Changing a minibinder against the ferric uptake regulation protein

The starting design is a 91-residue minibinder that lays two helices and a loop against its target, the bacterial ferric uptake regulation protein. All structures and binding outcomes here are computed, not measured.

Target sequence: MHCRRAGKQGPFWPSTGCGERMTAPRKAIFQTLQAMDGHPTVDEIFSRLRSQFPGIGLATVYRNLELLRNNGHVLAFDSGDGKLRYELRERADRPGHHHHLVCRNCHEVVDYMNFEQQELDLVKKLENHLITKYQYQIVDHDFTFYGLCPKCIKSNA

Starting binder sequence: SLLRELKRLARRLGIKARPLTKLPKGERDPAQPVALAMDYGEDIARQLVRRARRSKSRRERRRLLRKARRVYREANRKGYEEWKRRLRAEQ

Folding the sequences together gives this model.
């Protein structure tokens, strides 16, 4: 049986059969990320999965997120609190999905999308300047802005 | 600690438990110690299942399988309670 090591899960977790690239827990994690908005941490993903699959272990979530990262399905970044936050690559490849607002206090991450035309023109102007100055071929960009979210601004009031 | 309890249990059972492979590199998440402990408990349970499969006695096989389920469920329950405690402490 070719699926024994690739398709087998732990002794107490349901099996999806012979899906060698996508085990039952990995598929459940992928589907959970599809249903979640934003950039969840492992804790947020685990909380959601645990409510649906009470037997799932935290180590299973960690391992399968790493596998999904290595296979190119998921991106991760650190928002400054020492916790990785995860995003599906299919969402990150859409226009505007490479741009984050990060609260320095609570580490909330907001995706901002749909650059206005003026912002797009500014980015193109910058890219053209960099190409001229450094003779690079520029293939992509992302922007992350750091500040305080509305909740954290109010807490200082 | 849960990990210490599980290491002690493995020693009593004659099991050399090995947590499944590396958690994501570079992550300093406070949840990682809990994940490691739960992984350890899962490995103990898995080794008990393997021991049961090798057993010639139907009675011993059933006993080993019951123990494996109990170890898994207790490690999972205790790990989940500890995870909840750590989340509350972070707030």
């Amino acid at each position: 049986m070719h699926c024994r090591r690739a398709g087998k899960q732990g002794p107490f977790w349901p099996s999806t059969g012979c899906g060698e690239r996508m085990t039952a827990p990995r598929k459940a994690i992928f589907q959970t990320l599809q249903a979640m908005d934003g950039h969840p941490t492992v804790d947020e993903i685990f909380s959601r999965l645990r409510s649906q699959f009470p037997g799932i272990g935290l180590a299973t979530v960690y391992r399968n997120l790493e596998l999904l990262r290595n296979n190119g399905h998921v991106l991760a970044f650190d928002s400054g609190d020492g916790k990785l936050r995860y995003e599906l690559r299919e969402r990150a490849d859409r226009p505007g999905h490479h741009h984050h607002l990060v609260c320095r206090n609570c580490h909330e991450v907001v995706d901002y999308m749909n650059f206005e035309q003026q912002e797009l023109d500014l980015v193109k102007k910058l890219e053209n300047h960099l190409i001229t100055k450094y003779q690079y071929q520029i293939v992509d960009h992302d922007f992350t802005f750091y500040g305080l979210c509305p909740k954290c601004i109010k807490s200082n009031a | 600690s849960l990990l210490r309890e599980l290491k002690r249990l493995a020693r009593r059972l004659g099991i050399k438990a090995r947590p499944l492979t590396k958690l994501p590199k570079g992550e300093r998440d406070p949840a990682q110690p809990v994940a490691l402990a739960m992984d350890y408990g899962e490995d103990i349970a898995r080794q008990l299942v393997r021991r049961a499969r090798r057993s010639k006695s139907r009675r011993e096989r059933r006993r080993l399988l019951r123990k494996a389920r109990r170890v898994y469920r207790e490690a999972n329950r205790k790990g989940y309670e500890e995870w909840k405690r750590r989340l509350r402490a972070e707030q």

The binder's loop rests on target Y62. Its second helix covers target L58 and offers acidic side chains to target R63, while its third lies along target D43, F46 and R50. Each mutant is made from the best design so far and compared with it. Residues belong to the binder unless marked as the target's.

What does V34W do in the second helix? Predicted affinity decreases sharply. Valine sits against target L58, and with tryptophan the binder cannot be placed reliably. The double ring is probably too bulky for this spot.

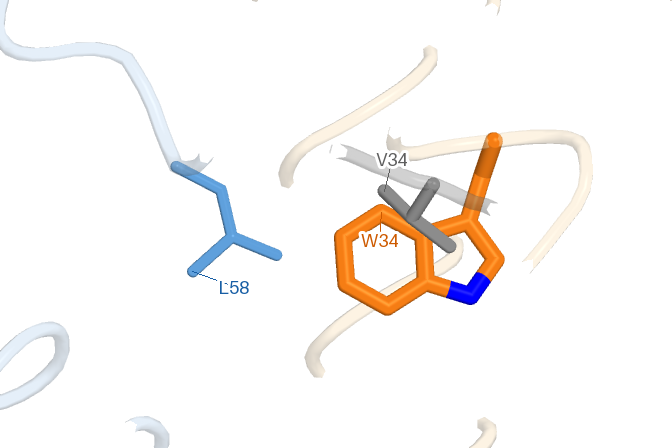
V34W beside target L58, with the old side chain gray, the new one orange and the target blue. Throughout, dashed lines are the polar contacts of just the one model drawn; the description keeps to bonds found in a majority of the models.

How do A31G and N76K fare together? The pair is predicted to be very harmful, leaving the binding arrangement uncertain. A31 only grazes target D43, L58 and Y62, while N76 hydrogen-bonds to target R50 and the backbone of target G55. Lysine may be repelled by that arginine, but neither change is tested alone.

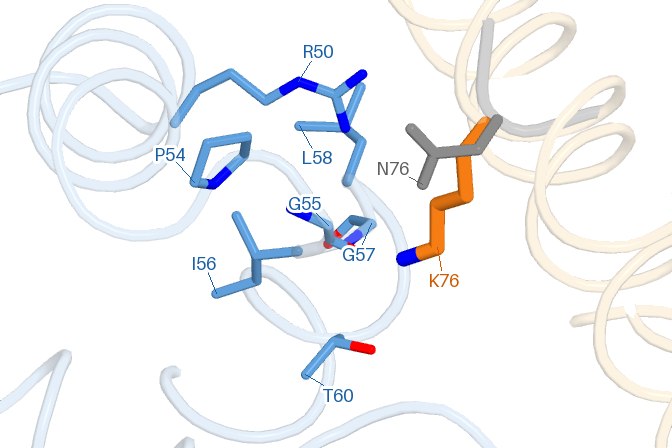
N76K near target R50 and G55.

What about V49I with Y80F? This mutant is predicted to be strongly deleterious and has no dependable placement. V49 merely brushes target P11, whereas Y80 lies against target F46 and R50. Either the lost tyrosine hydroxyl or isoleucine's extra carbon could be responsible.

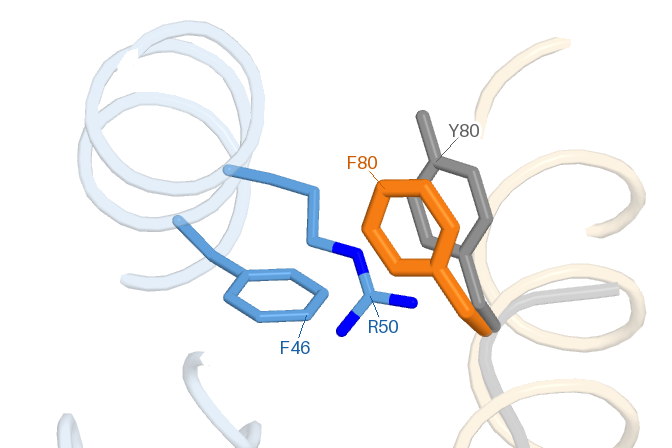
Y80F beside target F46 and R50.

What happens when E42D shortens an acid in the second helix? Predicted affinity decreases steeply, and no convincing complex emerges. Glutamate forms a salt bridge with target R63. Aspartate has the same charge but one carbon less, which suggests that reach matters here.

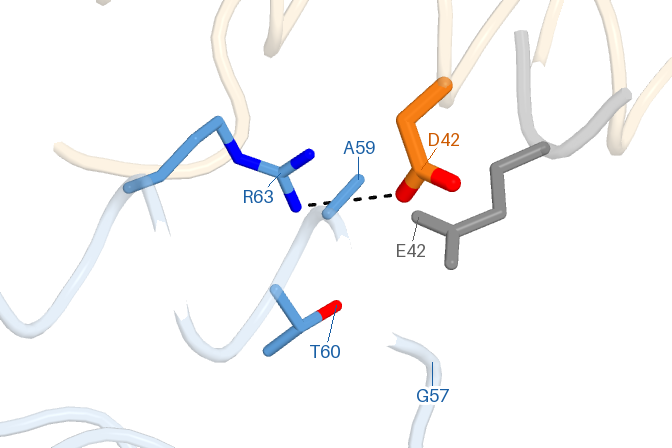
E42D near target T60 and R63.

How does the loop respond to P24L and D29Q? The combination is predicted to be highly harmful. P24 rests on target Y62, and D29 hydrogen-bonds to the same tyrosine while sitting near the like charge of target D43. The mutant's position is unresolved. Losing a proline may loosen the loop, though the effects cannot be separated.

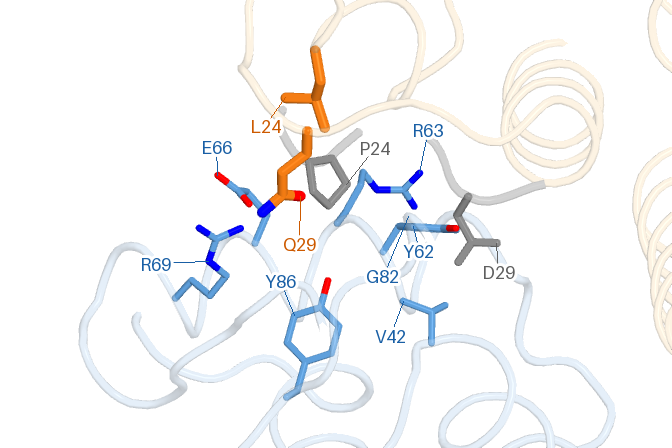
P24L and D29Q near target V42, Y62 and E66.

What comes of pairing R28P with A35S? Predicted affinity decreases greatly, with no trustworthy fit to inspect. R28 only skims target G82, and A35 nestles against target L58 and Y62. Serine puts a hydroxyl into that nonpolar contact, and proline constrains the loop backbone. Either might be costly.

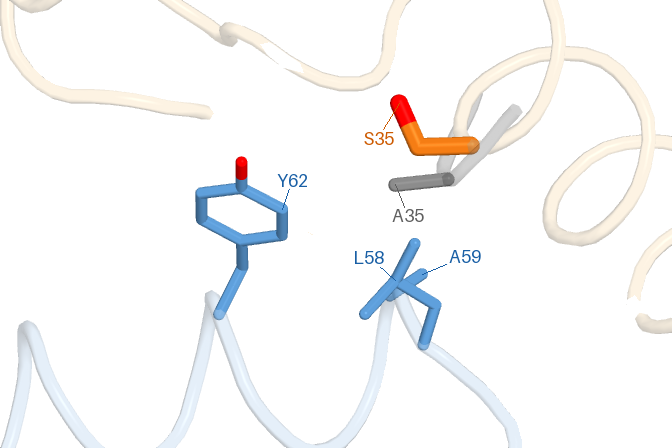
A35S beside target L58, A59 and Y62.

And R28Y on its own? It is predicted to be harmful. Arginine's light touch on target G82 disappears, tyrosine finds no lasting partner, and the binder shifts. So faint a contact does not readily explain the loss.

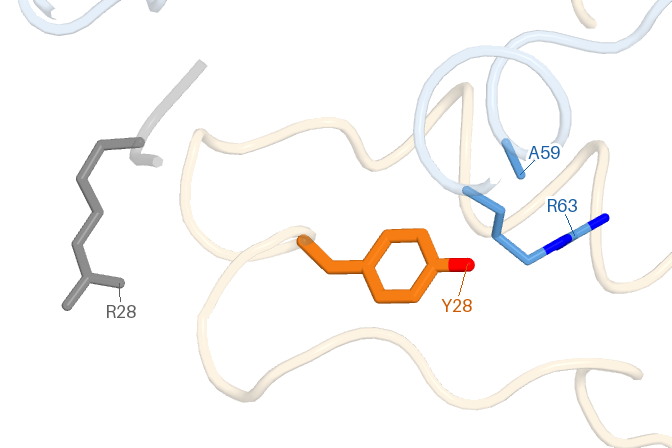
R28Y with target A59 and R63, the old binder laid onto the new pose.

What does Y80W do in the third helix? The change is predicted to be severely deleterious, and the complex becomes uncertain. Tyrosine lies against target F46 and R50. Tryptophan is also aromatic, so the problem may be its larger shape or the missing hydroxyl.

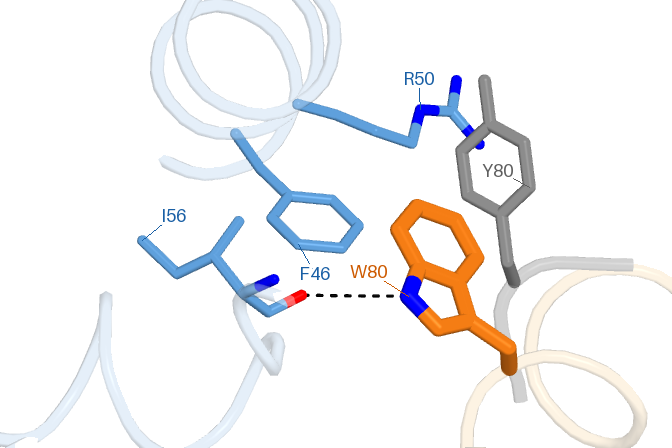
Y80W among target F46, R50 and I56.

What if Y80W is combined with P24L? Predicted affinity again decreases sharply, with no reliable placement. This mutant alters both the ring beside target F46 and the proline on target Y62. Y80W alone is enough for a large loss, so we learn only that P24L does not rescue it.

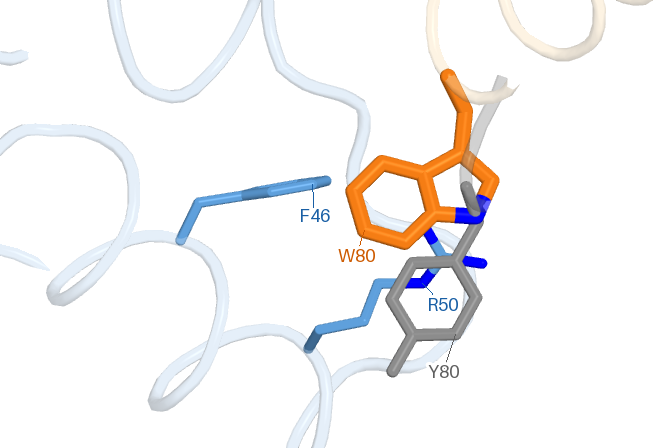
Y80W beside target F46 and R50.

How do N76H and Y80R work out? They are predicted to be very harmful, and the binder has no clear seat. The changes replace the amide bonded to target G55 and R50 and the neighbouring ring. Arginine at position 80 would bring a positive charge toward target R50, a plausible but unisolated cause.

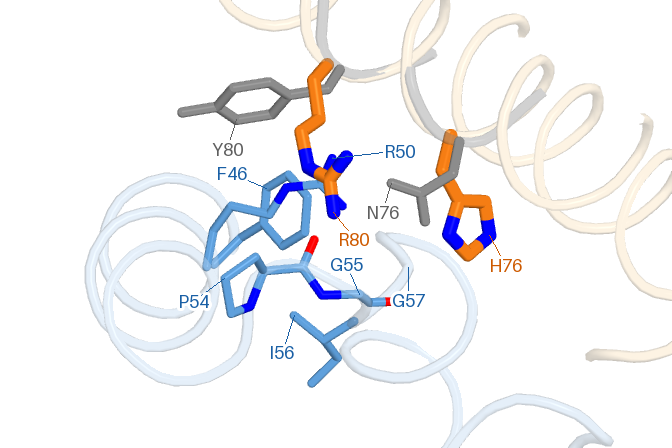
N76H and Y80R near target F46, R50 and G55.

What happens when E27Q and E42Q turn acids into amides? Predicted affinity decreases. Position 27 leaves target Y62 and L84 to touch target G82 and hydrogen-bond to target D78. Q42 only grazes target R63, losing the salt bridge. Elsewhere, R86 pairs with target D43, but Y72 and N76 lose hydrogen bonds to target G55 and R50, respectively. Together with E42D, this suggests that position 42 needs both length and charge, although E27Q may contribute.

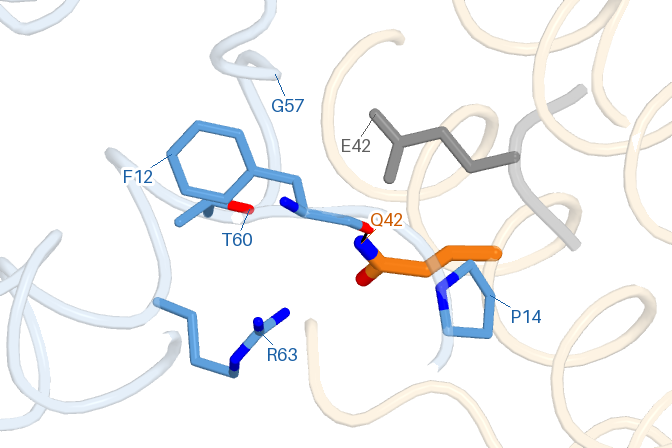
E42Q near target P14, T60 and R63.

What is the effect of D39E with W83F? The pair is predicted to be strongly deleterious, leaving no credible arrangement. D39 forms a salt bridge with target R63. W83 spans target D43, F46 and S47 and hydrogen-bonds to the aspartate, a bond phenylalanine cannot make. The longer acid at position 39 may also fit poorly.

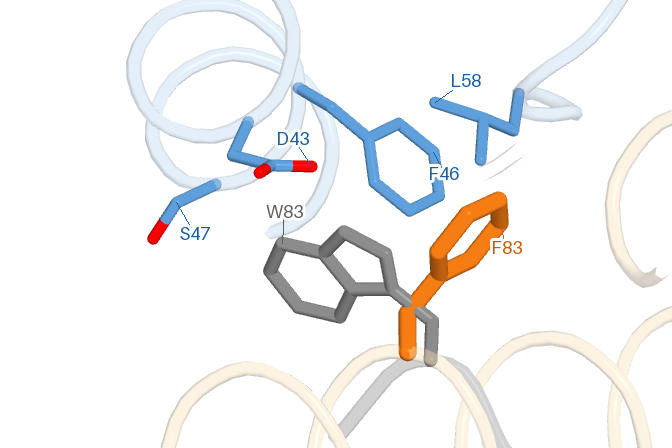
W83F among target D43, F46, S47 and L58.

What does M38E do in the second helix? Predicted affinity increases. Methionine simply touches target G57. Glutamate keeps that contact, adds target L58, and hydrogen-bonds to the backbone of target L58 and A59. These residues begin a helix, where exposed backbone NH groups welcome a negative charge, which probably explains the gain. W83 also reaches target L58. The gain comes even though D39 leaves target A59 and Y72 and N76 lose their respective bonds to target G55 and R50. This mutant becomes the best design so far.

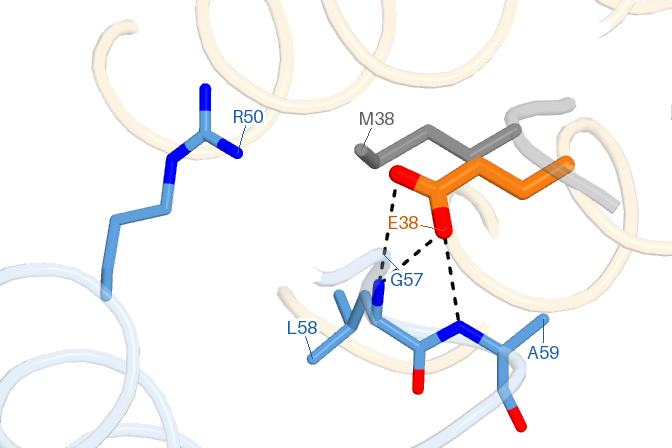
M38E near target G57, L58 and A59.

From there, how do E38R and R46Y fare? Predicted affinity decreases drastically, and the binder's position becomes doubtful. Arginine cannot accept the backbone hydrogen bonds that E38 receives from target L58 and A59. R46Y removes a positive charge near target R63, but any benefit is hidden, and it may carry a cost of its own.

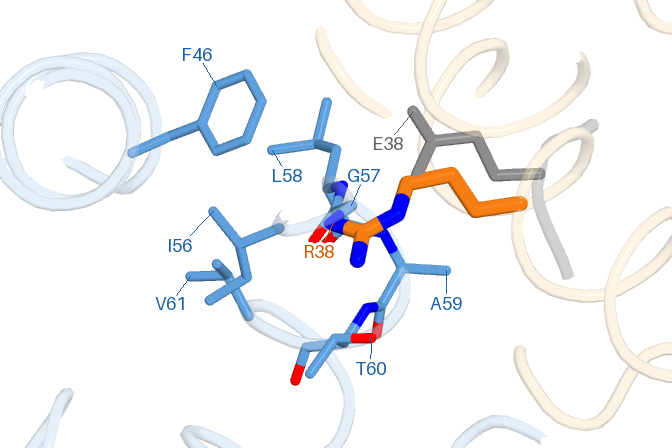
E38R near target G57, L58 and A59.

What about E27D and R88K, which both preserve charge? Together they are predicted to be neutral. In this design E27 only brushes target G82, and aspartate makes no steady contact. Neither residue at position 88 engages the target. There seems to be little to lose, and the changes are not kept.

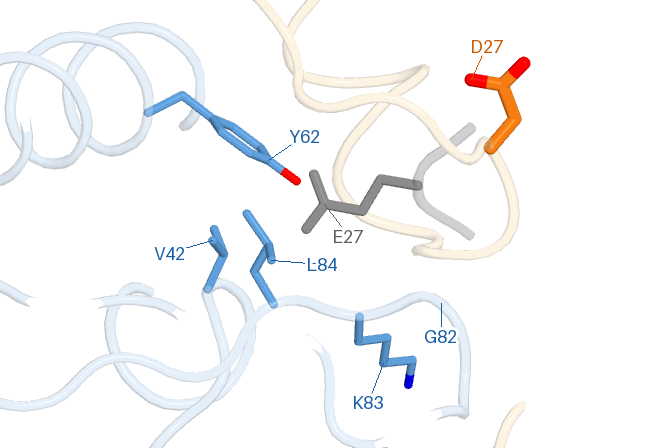
E27D near target Y62, G82 and L84.

What happens with L20K and A31G? The pair is predicted to be beneficial. Position 20 has no persistent target contact before or after. A31 by now rests against target L58 and Y62, whereas G31 hydrogen-bonds through its backbone to target D43. R28 also settles onto target G82, and N76 regains its bond to target R50. Removing the methyl group may let the backbone approach, though L20K could act indirectly. The earlier loss with A31G may therefore reflect N76K or the different background. Both changes are carried forward.

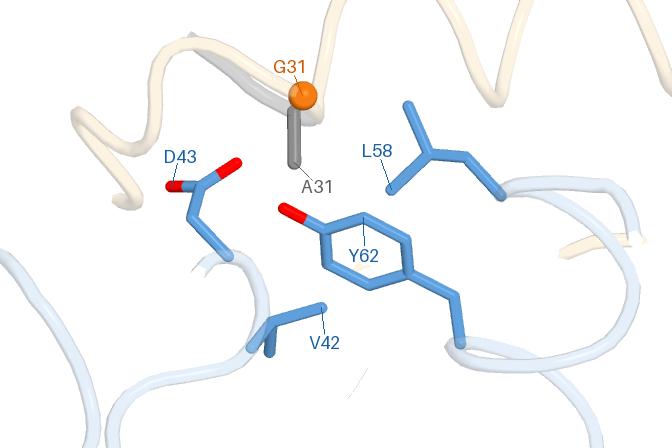
A31G among target V42, D43, L58 and Y62.

How does the second helix take V34T and A35L? They are predicted to be deleterious. The more polar threonine loses valine's contact with target L58. Leucine touches target L58, A59 and Y62 just as alanine does, but the binder shifts, perhaps to make room. D29 loses its contacts with target Y62 and K83, while E27 picks up that tyrosine and T21 meets target A59. Either change could drive the loss.

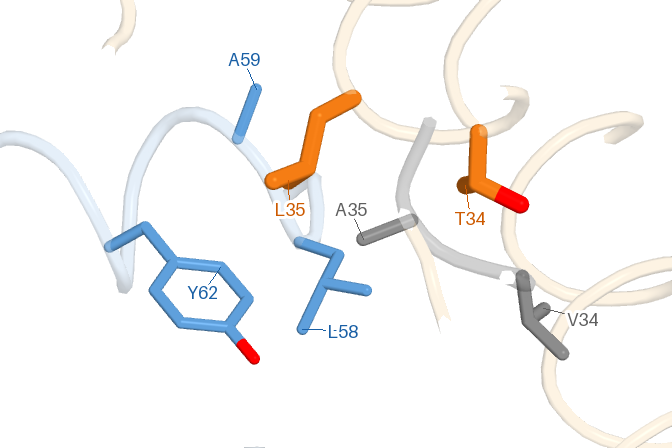
V34T and A35L beside target L58, A59 and Y62.

What do D29S and Q32Y do? They are predicted to be helpful. D29 hydrogen-bonds to target Y62 and touches target K83, but sits near the negative target D43. Serine gives up those contacts and hydrogen-bonds to that aspartate, plausibly turning repulsion into attraction. Y32 lies against target Y62 as glutamine does, though without the backbone hydrogen bond. E27 now bonds to target Y62 and the backbone of target L84. The credit cannot be divided, and both changes are kept.

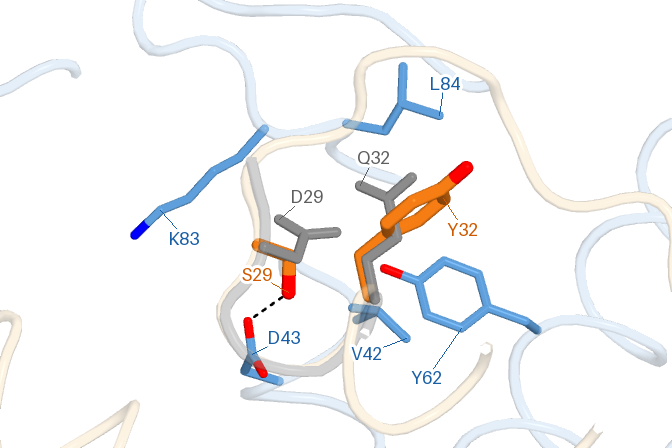
D29S and Q32Y near target D43, Y62, K83 and L84.

This last mutant is the best overall, carrying L20K, D29S, G31 in place of alanine, Q32Y and M38E. Its interface is modelled with confidence, and its predicted affinity is far above that of the start.

Final binder sequence: SLLRELKRLARRLGIKARPKTKLPKGERSPGYPVALAEDYGEDIARQLVRRARRSKSRRERRRLLRKARRVYREANRKGYEEWKRRLRAEQ

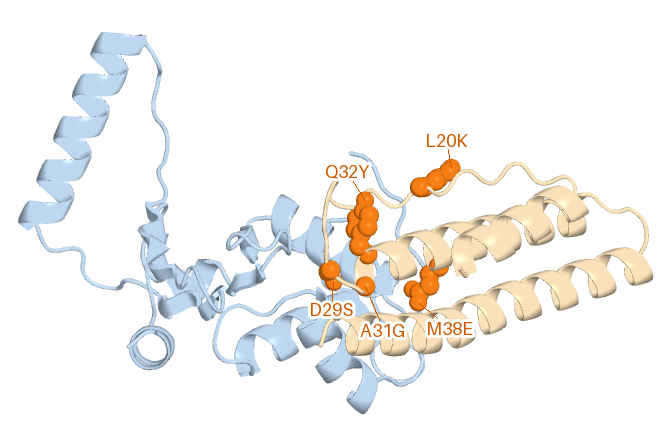
The final complex, with the target pale blue, the binder pale orange and the changed side chains as orange spheres.

So what does this target want? The predictions most clearly favor glutamate at position 38, facing the backbone of target L58 and A59. They also favor acids at target R63, namely aspartate at 39 and the longer glutamate at 42. Target L58 appears to suit compact nonpolar residues, V34 and A35, while target F46 is covered by Y80 and W83, with the tryptophan also bonding to target D43.

On evidence from paired changes, the predictions favor small, uncharged hydrogen-bond donors near target D43, such as S29 and the backbone of G31, with P24, E27 and Y32 gathered around target Y62. They argue against tryptophan at 34 or 80, tyrosine at 28 and a shorter acid at 42. Less directly, they warn against placing an acid beside target D43, or a positive charge by target R50 or at position 38.